Any binder for this site on the DUF7079 family protein from Pseudomonadaceae had to meet two kinds of chemistry at once. Greasy side chains on a helix and in proline-rich loops offered surface to bury, but they lay among acidic and basic groups and exposed backbone, which are costly to cover without a polar partner. All structures and binding effects described here were predicted computationally, and none is an experimental finding.

Target sequence: MDQDHAKIRLVLSQVFVDTEIDYRSIAAQLGTADCRLLKEIFFEEVAPVCYPNLRAPVPPVWTIFDAQWLQAEIANRLARRRRSACAAIKDKILSSYLRLAFSEEWRRLEAELGHGYEK

Starting design, a 63-residue minibinder: DITTLAYIHIILEILYRIYYFYNKAKNEKDPEKKDLYIRAVIRDLDRLASNTRLFFEYLIANA

Folding the sequences together gives this model.
């Protein structure tokens, strides 16, 4: 298990809560991680699992994702993608949709990552 | 095309969430919960603005 990868997943999940997003705080927790790697983890692993929170509001406002739940759901989705061509196609379509729907959120995070690297 | 349908779906979904959280805020008596619902509306208004702009830019680029 890659503990840095699991932490990155959890930190990125904060983009999908129901309240205002503190992009600077999220970027600070990601540290010096490679921006291209972060983008792939964001759109291919985290967003597919977490974006349903933003589709179907729940009675209480959701402000945090459970770390263990997040890892298990990502693992289940990746395993399903490997076992089923239908699931892989659905996930590719979903990824295209998510890159469209959350492009501005990523851009804002990316800006804070670049800001954090200023000398 | 499929991208146009995607944007329409995104925008409609955001509008539904805004209506939902607005009604929750309007009916909520607990000031702390009411504030959380208002913040959710504000977040979704920002998403609406962003996705509407991106949609319009897409339409112009593909006109």
């Amino acid at each position: 298990m890659d503990q840095d990868h699991a932490k990155i997943r959890l930190v990125l999940s904060q983009v999908f809560v129901d309240t205002e997003i503190d992009y600077r705080s999220i970027a600070a927790q990601l540290g010096t991680a490679d921006c291209r790697l972060l983008k792939e983890i964001f759109f291919e692993e985290v967003a597919p699992v977490c974006y349903p929170n933003l589709r179907a509001p729940v009675p209480p406002v959701w402000t945090i994702f459970d770390a263990q739940w997040l890892q298990a759901e990502i693992a289940n989705r990746l395993a399903r993608r490997r076992r089923s061509a239908c699931a892989a196609i659905k996930d590719k379509i979903l990824s295209s949709y998510l890159r469209l729907a959350f492009s501005e959120e990523w851009r804002r995070l990316e800006a804070e990552l670049g800001h954090g690297y200023e000398k | 095309d499929i991208t146009t349908l995607a944007y329409i779906h995104i925008i409609l979904e955001i509008l539904y969430r805004i209506y939902y959280f607005y009604n929750k805020a309007k009916n909520e008596k607990d000031p702390e919960k009411k504030d959380l619902y208002i913040r959710a509306v504000i977040r979704d208004l920002d998403r609406l603005a962003s996705n509407t702009r991106l949609f319009f830019e897409y339409l112009i680029a593909n006109a």

The binder met the site with two helices. The first lay against the target's helical Tyr97, Leu100 and Ala101 and its loop around Arg55. The second reached the target's loop from Val15 to Ile21, as well as Val61, Glu104, Glu105 and Arg108. Each variant was made from the best design so far, called the reference, and compared with it.

The R17E variant's affinity for the target was estimated to be lower than that of the reference. Arg17, in the binder's first helix, had formed a salt bridge with the target's Asp18, hydrogen-bonded to the backbone of Asn53 and Leu54, and rested against Leu54 and Arg55. Glutamate cannot donate those bonds and would probably repel Asp18. The variant could not be placed reliably on the target.

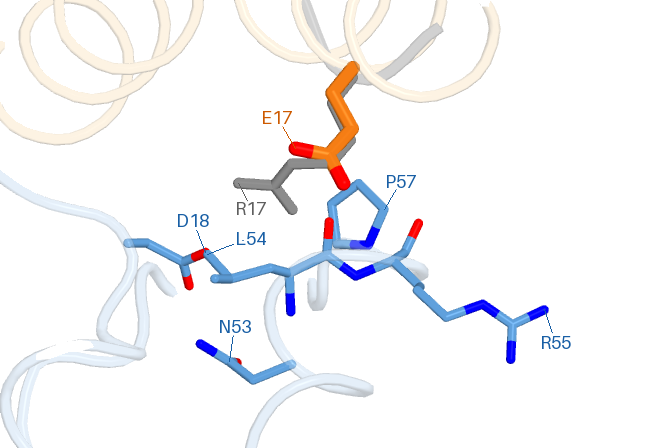
R17E laid onto the earlier design's pose, with the old side chain gray, the new one orange, and target residues including Asp18, Asn53, Leu54 and Arg55 blue. These views use one predicted model apiece and draw its polar contacts as dashes; the text goes by what most predictions agree on, which may be fewer bonds.

I10A and E13T together rendered the binder less potent in the prediction. In the first helix, Ile10 had nestled against the target's Tyr97, Leu100 and Ala101, while Glu13 had paired with Arg55 and hydrogen-bonded to Tyr97. Both side chains became shorter, and no dependable binding mode emerged. This variant alone could not show which mutation was responsible.

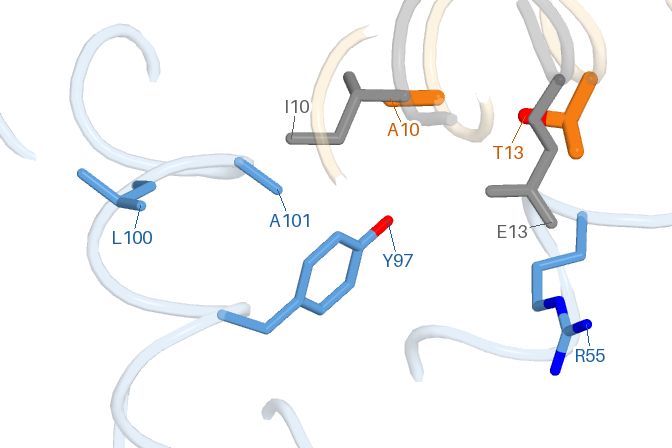
I10A and E13T near the target's Arg55, Tyr97, Leu100 and Ala101.

Versus the reference, the variant with A6R and Y7L was probably the weaker binder. Early in the first helix, Ala6 had grazed the target's Tyr97 and Leu100, and Tyr7 had leaned on Leu100. The new complex was uncertain. A long, charged arginine may have suited this greasy patch poorly, or leucine may have covered it less well than the ring.

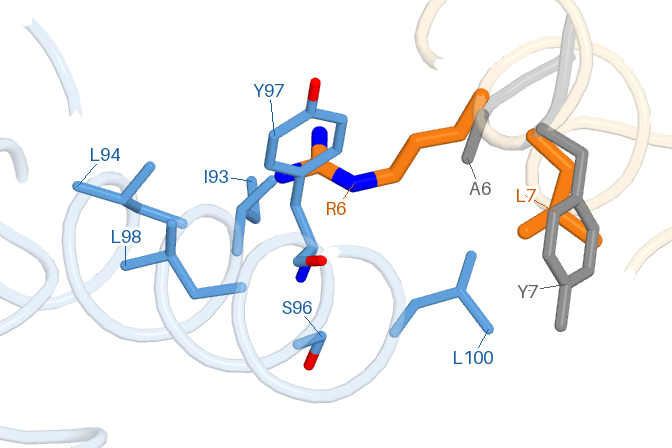
A6R and Y7L laid onto the earlier design's pose, near the target's Ser96, Tyr97 and Leu100.

R43L was predicted to weaken binding. From the binder's second helix, Arg43 had hydrogen-bonded to the backbone of the target's Val15 and Val17, lain against Thr19 and Ile21, and formed a salt bridge with Glu105. Leucine has no polar group to offer the exposed loop backbone, which may be why no convincing arrangement was found.

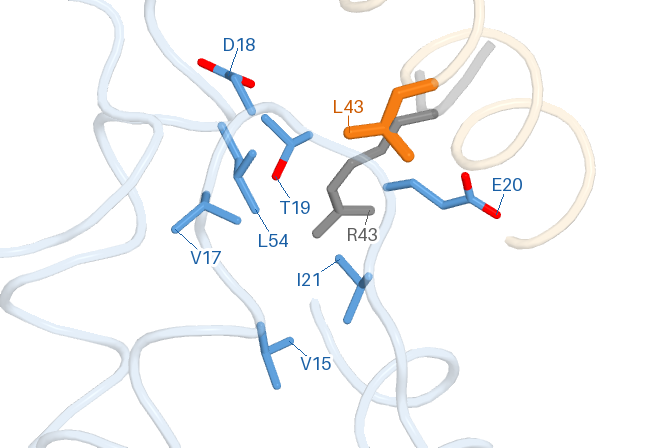
R43L with the target's Val15, Val17, Thr19 and Ile21.

For P31E, the computed binding verdict was neutral. Position 31, in the binder's second helix, made no lasting contact with the target as either proline or glutamate, so the added charge apparently had little to act on. The mutation was not kept.

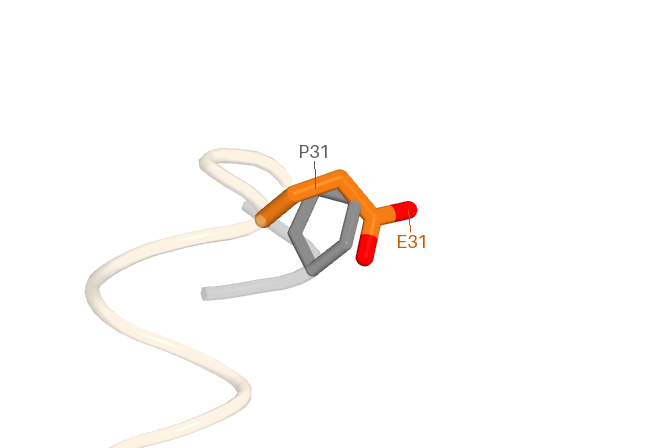
P31E, with no target residue close enough to be drawn.

With E13T alone, the modelled interaction was reinforced. Threonine gave up the salt bridge to the target's Arg55 and the hydrogen bond to Tyr97, but still rested against Arg55. Elsewhere, the binder's Arg47 gained a hydrogen bond to the backbone of the target's Leu54, and Arg43 lost its bond to Val17. The shorter side chain may have let the binder settle better against the loop. The result also pointed to I10A as the harmful half of the earlier pair. This variant became the reference.

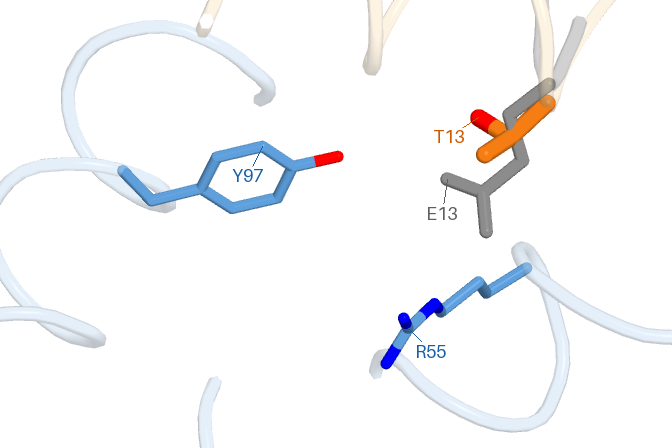
E13T beside the target's Arg55 and Tyr97.

The R17Y variant's affinity was estimated to be far below that of the reference, and its position on the target was unresolved. Tyrosine lacks the charge with which the binder's Arg17 paired with the target's Asp18, and a rigid ring probably could not reproduce arginine's bonds to the backbone of Asn53 and Leu54.

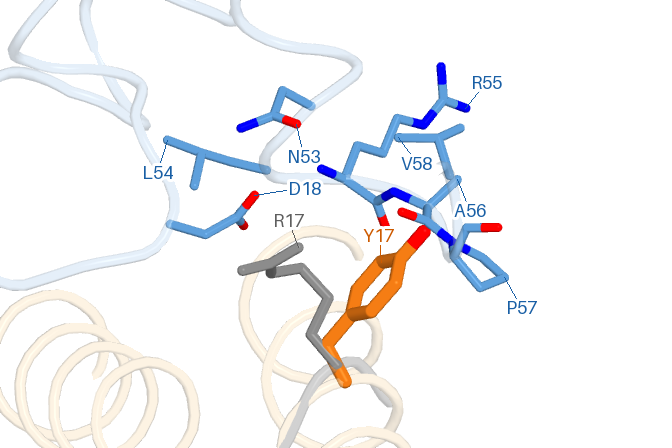
R17Y laid onto the earlier design's pose, near the target's Asp18, Asn53, Leu54 and Arg55.

I10V with Y20R was predicted to make the binder much less potent. Valine trimmed a carbon from the side chain facing the target's Tyr97, Leu100 and Ala101. Further along the first helix, arginine replaced a ring that had lain against the target's Pro57. Either could have cost nonpolar packing, but with no reliable complex their effects could not be separated.

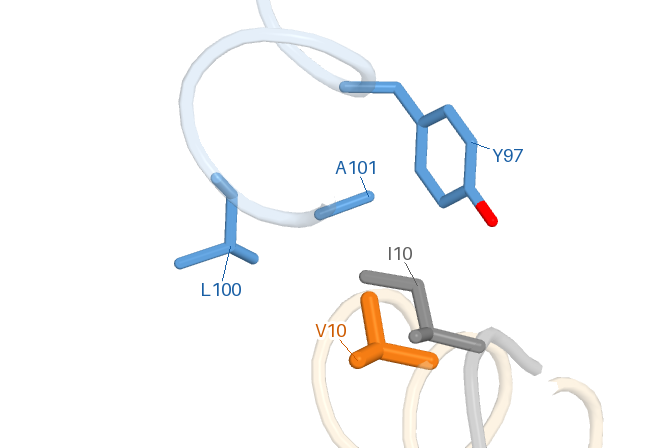
I10V with the target's Tyr97, Leu100 and Ala101.

The variant carrying F21P and L54F was probably about as good a binder as the reference. The binder's position 21 had no persistent target contact in either design. In its second helix, Leu54 had only brushed the target's Ser103, whereas phenylalanine lay against Ser103, Glu104 and Arg107. The binder's Asn51 also gained a hydrogen bond to the backbone of the target's Ala101, but its Tyr16, Arg43 and Ser50 lost contacts with Pro57, Asp18 and Arg108, respectively. Gains and losses may have cancelled, and proline may have strained the first helix. Neither mutation was kept.

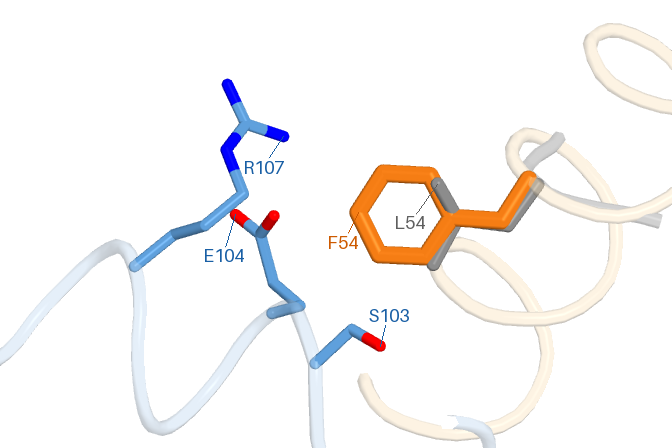
L54F beside the target's Ser103, Glu104 and Arg107.

I10M and R47Y together were expected to weaken binding greatly. Methionine put a longer, floppier chain where Ile10 had met the target's Tyr97, Leu100 and Ala101. In the second helix, tyrosine replaced an arginine that had paired with the target's Glu105 and bonded to the backbone of its Leu54. Either change could explain why the variant found no clear seat.

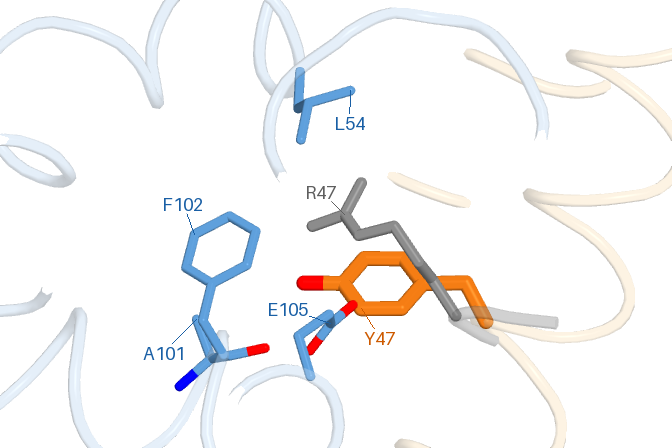
R47Y laid onto the earlier design's pose, near the target's Leu54, Ala101, Phe102 and Glu105.

For I42K with R43H, the predicted verdict was favorable. The binder's Ile42 had touched the target's Glu20, while lysine made no steady contact. His43 kept arginine's packing against the target's Asp18, Thr19 and Ile21 but lost the bond to Val15 and the salt bridge to Glu105. The binder's Arg47 also lost its backbone bond to the target's Leu54. These losses did not explain the gain. A compact polar ring may have suited the loop, or lysine may have complemented its acidity from a distance. Both mutations entered the reference.

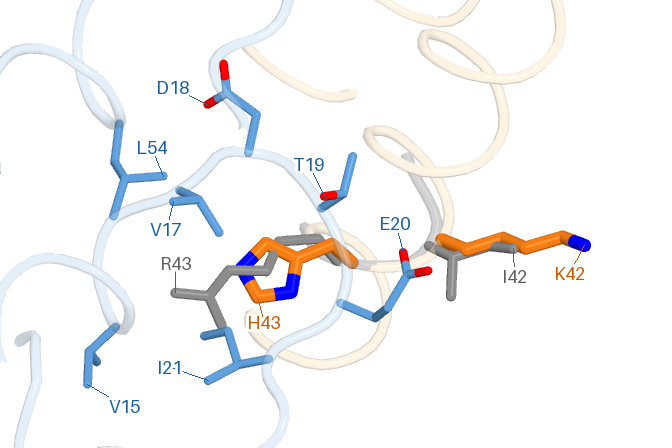
I42K and R43H along the target's loop, including Asp18, Thr19, Glu20 and Ile21.

I10P severely undermined the modelled interaction, leaving no trustworthy complex. Proline removed the branched side chain that had fitted against the target's Tyr97, Leu100 and Ala101. It also lacks the backbone amide hydrogen that a helix needs, so it may have damaged both the contact and the helix presenting it.

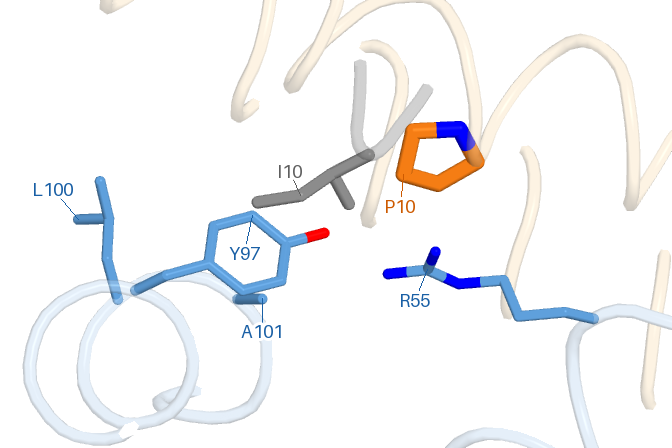
I10P near the target's Tyr97, Leu100 and Ala101.

The L54A variant's affinity was estimated to be lower than the reference's. The binder's Leu54 had only skimmed the target's Ser103 and Glu104, and alanine no longer reached them consistently. So light a contact hardly explained the decline, although bulk here may have shielded the interface edge or supported the binder's own fold.

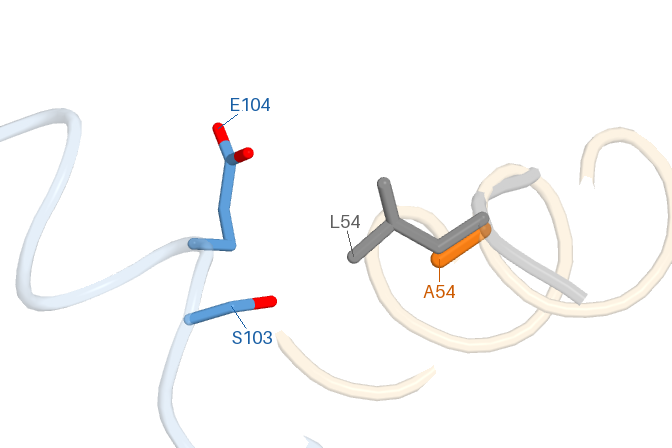
L54A beside the target's Ser103 and Glu104.

R47N and L54R rendered the binder far less potent in the prediction, with no well-defined placement. Asparagine, short and neutral, could not continue Arg47's salt bridge to the target's Glu105. Arginine at the binder's position 54 put a charge where leucine had lightly met the target's Ser103 and Glu104. Losing the bridge was a plausible cause, but it was not tested alone.

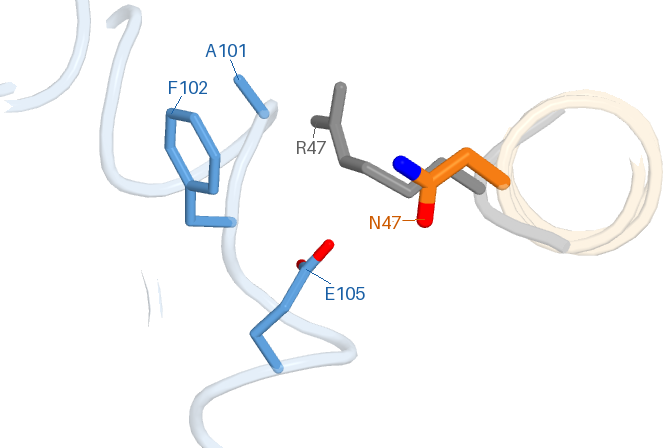
R47N laid onto the earlier design's pose, near the target's Ala101, Phe102 and Glu105.

Versus the reference, the variant with T3W and S50D was probably a much weaker binder. The binder's Thr3 had made only glancing contact with the target's Leu100, while Ser50 had sat against Glu104 and hydrogen-bonded to Arg108. Aspartate may have been repelled by Glu104 despite the nearby arginine, or tryptophan may have crowded the other contact. The predicted complex was too uncertain to say.

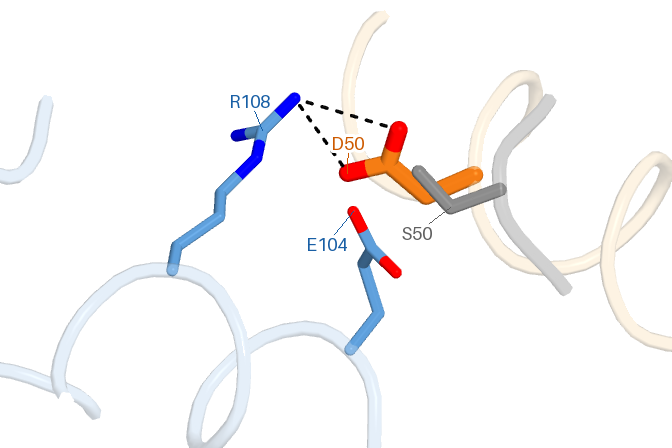
S50D with the target's Glu104 and Arg108.

Y7L with Y20F was predicted to weaken binding. Leucine at the binder's position 7 lost tyrosine's contact with the target's Leu100. Phenylalanine at position 20 stayed on Pro57 and exchanged Val58 for Pro59. Y7L had now appeared in two weaker variants, which made it the likelier cause, though the missing hydroxyl at position 20 could also have mattered.

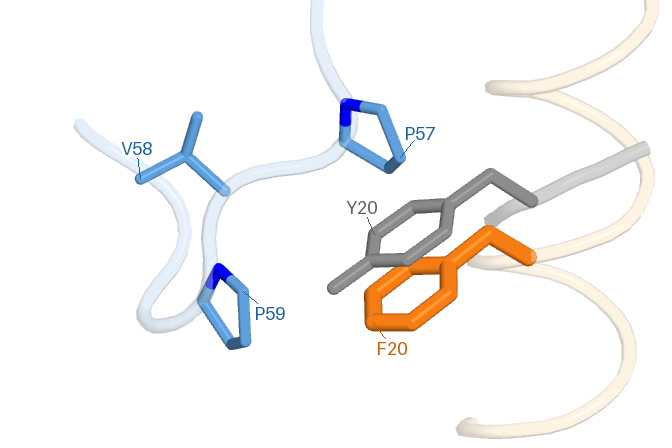
Y20F beside the target's Pro57, Val58 and Pro59.

For N27K with D44S, the computed verdict was strongly favorable. Neither position, in the binder's first and second helix respectively, held a steady target contact before or after, yet the interface shifted. The binder's Tyr16 came to rest on the target's Leu54, Arg17 on Pro52, and His43 bonded to the backbone of Val17. Meanwhile Thr13 left the target's Arg55, and Arg17 released the backbone of Asn53 and Leu54. Both mutations made the binder more positive, which may have suited the acidic site, but the cause remained indirect and unproven. The pair joined the reference.

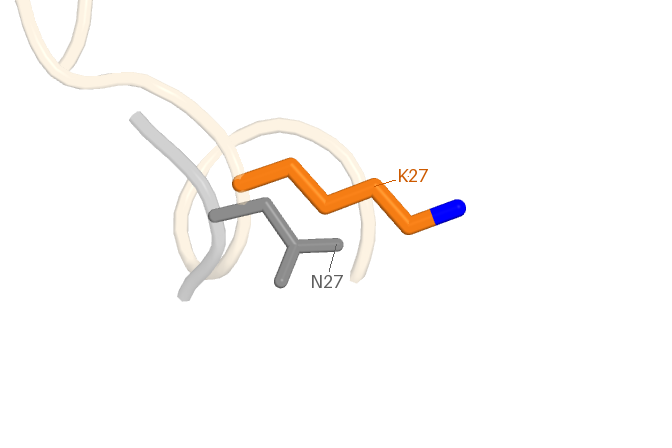
N27K, with no target residue close enough to be drawn.

A6N greatly undermined the predicted interaction. Where the binder's Ala6 had just reached the target's Tyr97 and Leu100, asparagine pressed against Tyr97, and the contact shifts at Thr13, Tyr16, Arg17 and His43 that had accompanied N27K and D44S were all reversed. A larger, polar side chain on this nonpolar patch may have nudged the binder out of its better seating.

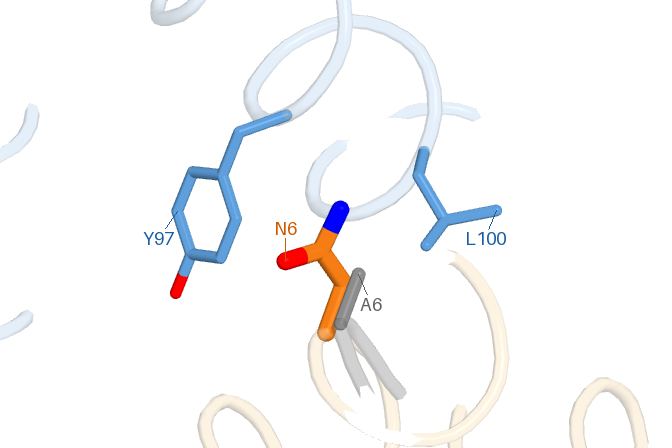
A6N with the target's Tyr97 and Leu100.

The affinity of the variant with R17K and R39M was estimated to be far lower than the reference's, and no reliable complex was obtained. The binder's Arg17 had paired with the target's Asp18 and touched Pro52, while Arg39, in the second helix, had lain against Glu20 in a salt bridge. Lysine kept the charge but not arginine's reach or flat hydrogen-bonding head, and methionine kept no charge. Either loss could have loosened the hold on the acidic loop.

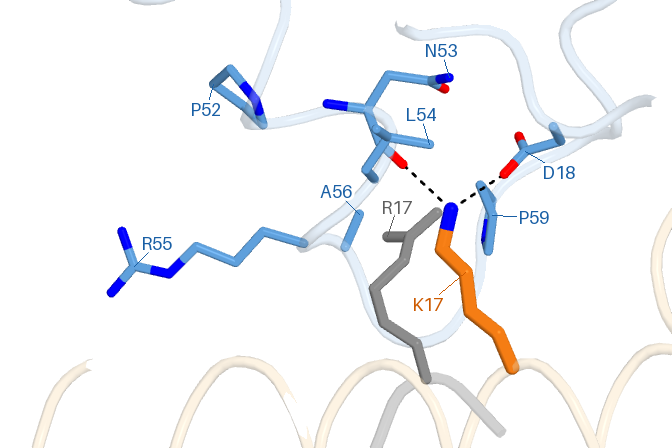
R17K near the target's Asp18, Pro52, Asn53 and Leu54.

The best design overall carried E13T, N27K, I42K, R43H and D44S. It was predicted to bind far better than the start, with a confidently modelled interface.

Final design: DITTLAYIHIILTILYRIYYFYNKAKKEKDPEKKDLYIRAVKHSLDRLASNTRLFFEYLIANA

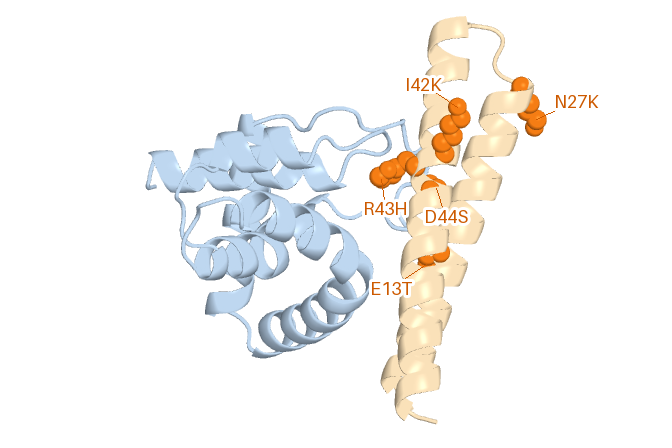
The whole final complex, with the target pale blue, the binder pale orange and side chains that differ from the start as orange spheres.

Against the target's Tyr97, Leu100 and Ala101, the predictions favored isoleucine at binder position 10, a small alanine at 6 and probably tyrosine at 7. Threonine was preferred to glutamate at 13, even at the cost of a salt bridge. In the final model, the binder's Tyr16 and Tyr20 covered the target's Leu54 and Pro59, while Phe21, Leu36, Tyr37 and Ala40 gathered around Val61.

For the target's acids, the predictions favored arginine at binder position 17, facing Asp18, and probably at 39 and 47, facing Glu20 and Glu105, although those two were only changed in pairs. Position 43 appeared to need a polar side chain for the loop backbone, with histidine serving in the best design. The binder's Asp46 and Arg53 paired with the target's Arg108 and Glu104 but were never varied. The models argued against proline at 10, glutamate or tyrosine at 17, leucine at 43, asparagine at 6 and alanine at 54, and less directly against an acid at 50. Both improving pairs also raised the binder's net charge, so the predictions may favor a more positive surface around the interface.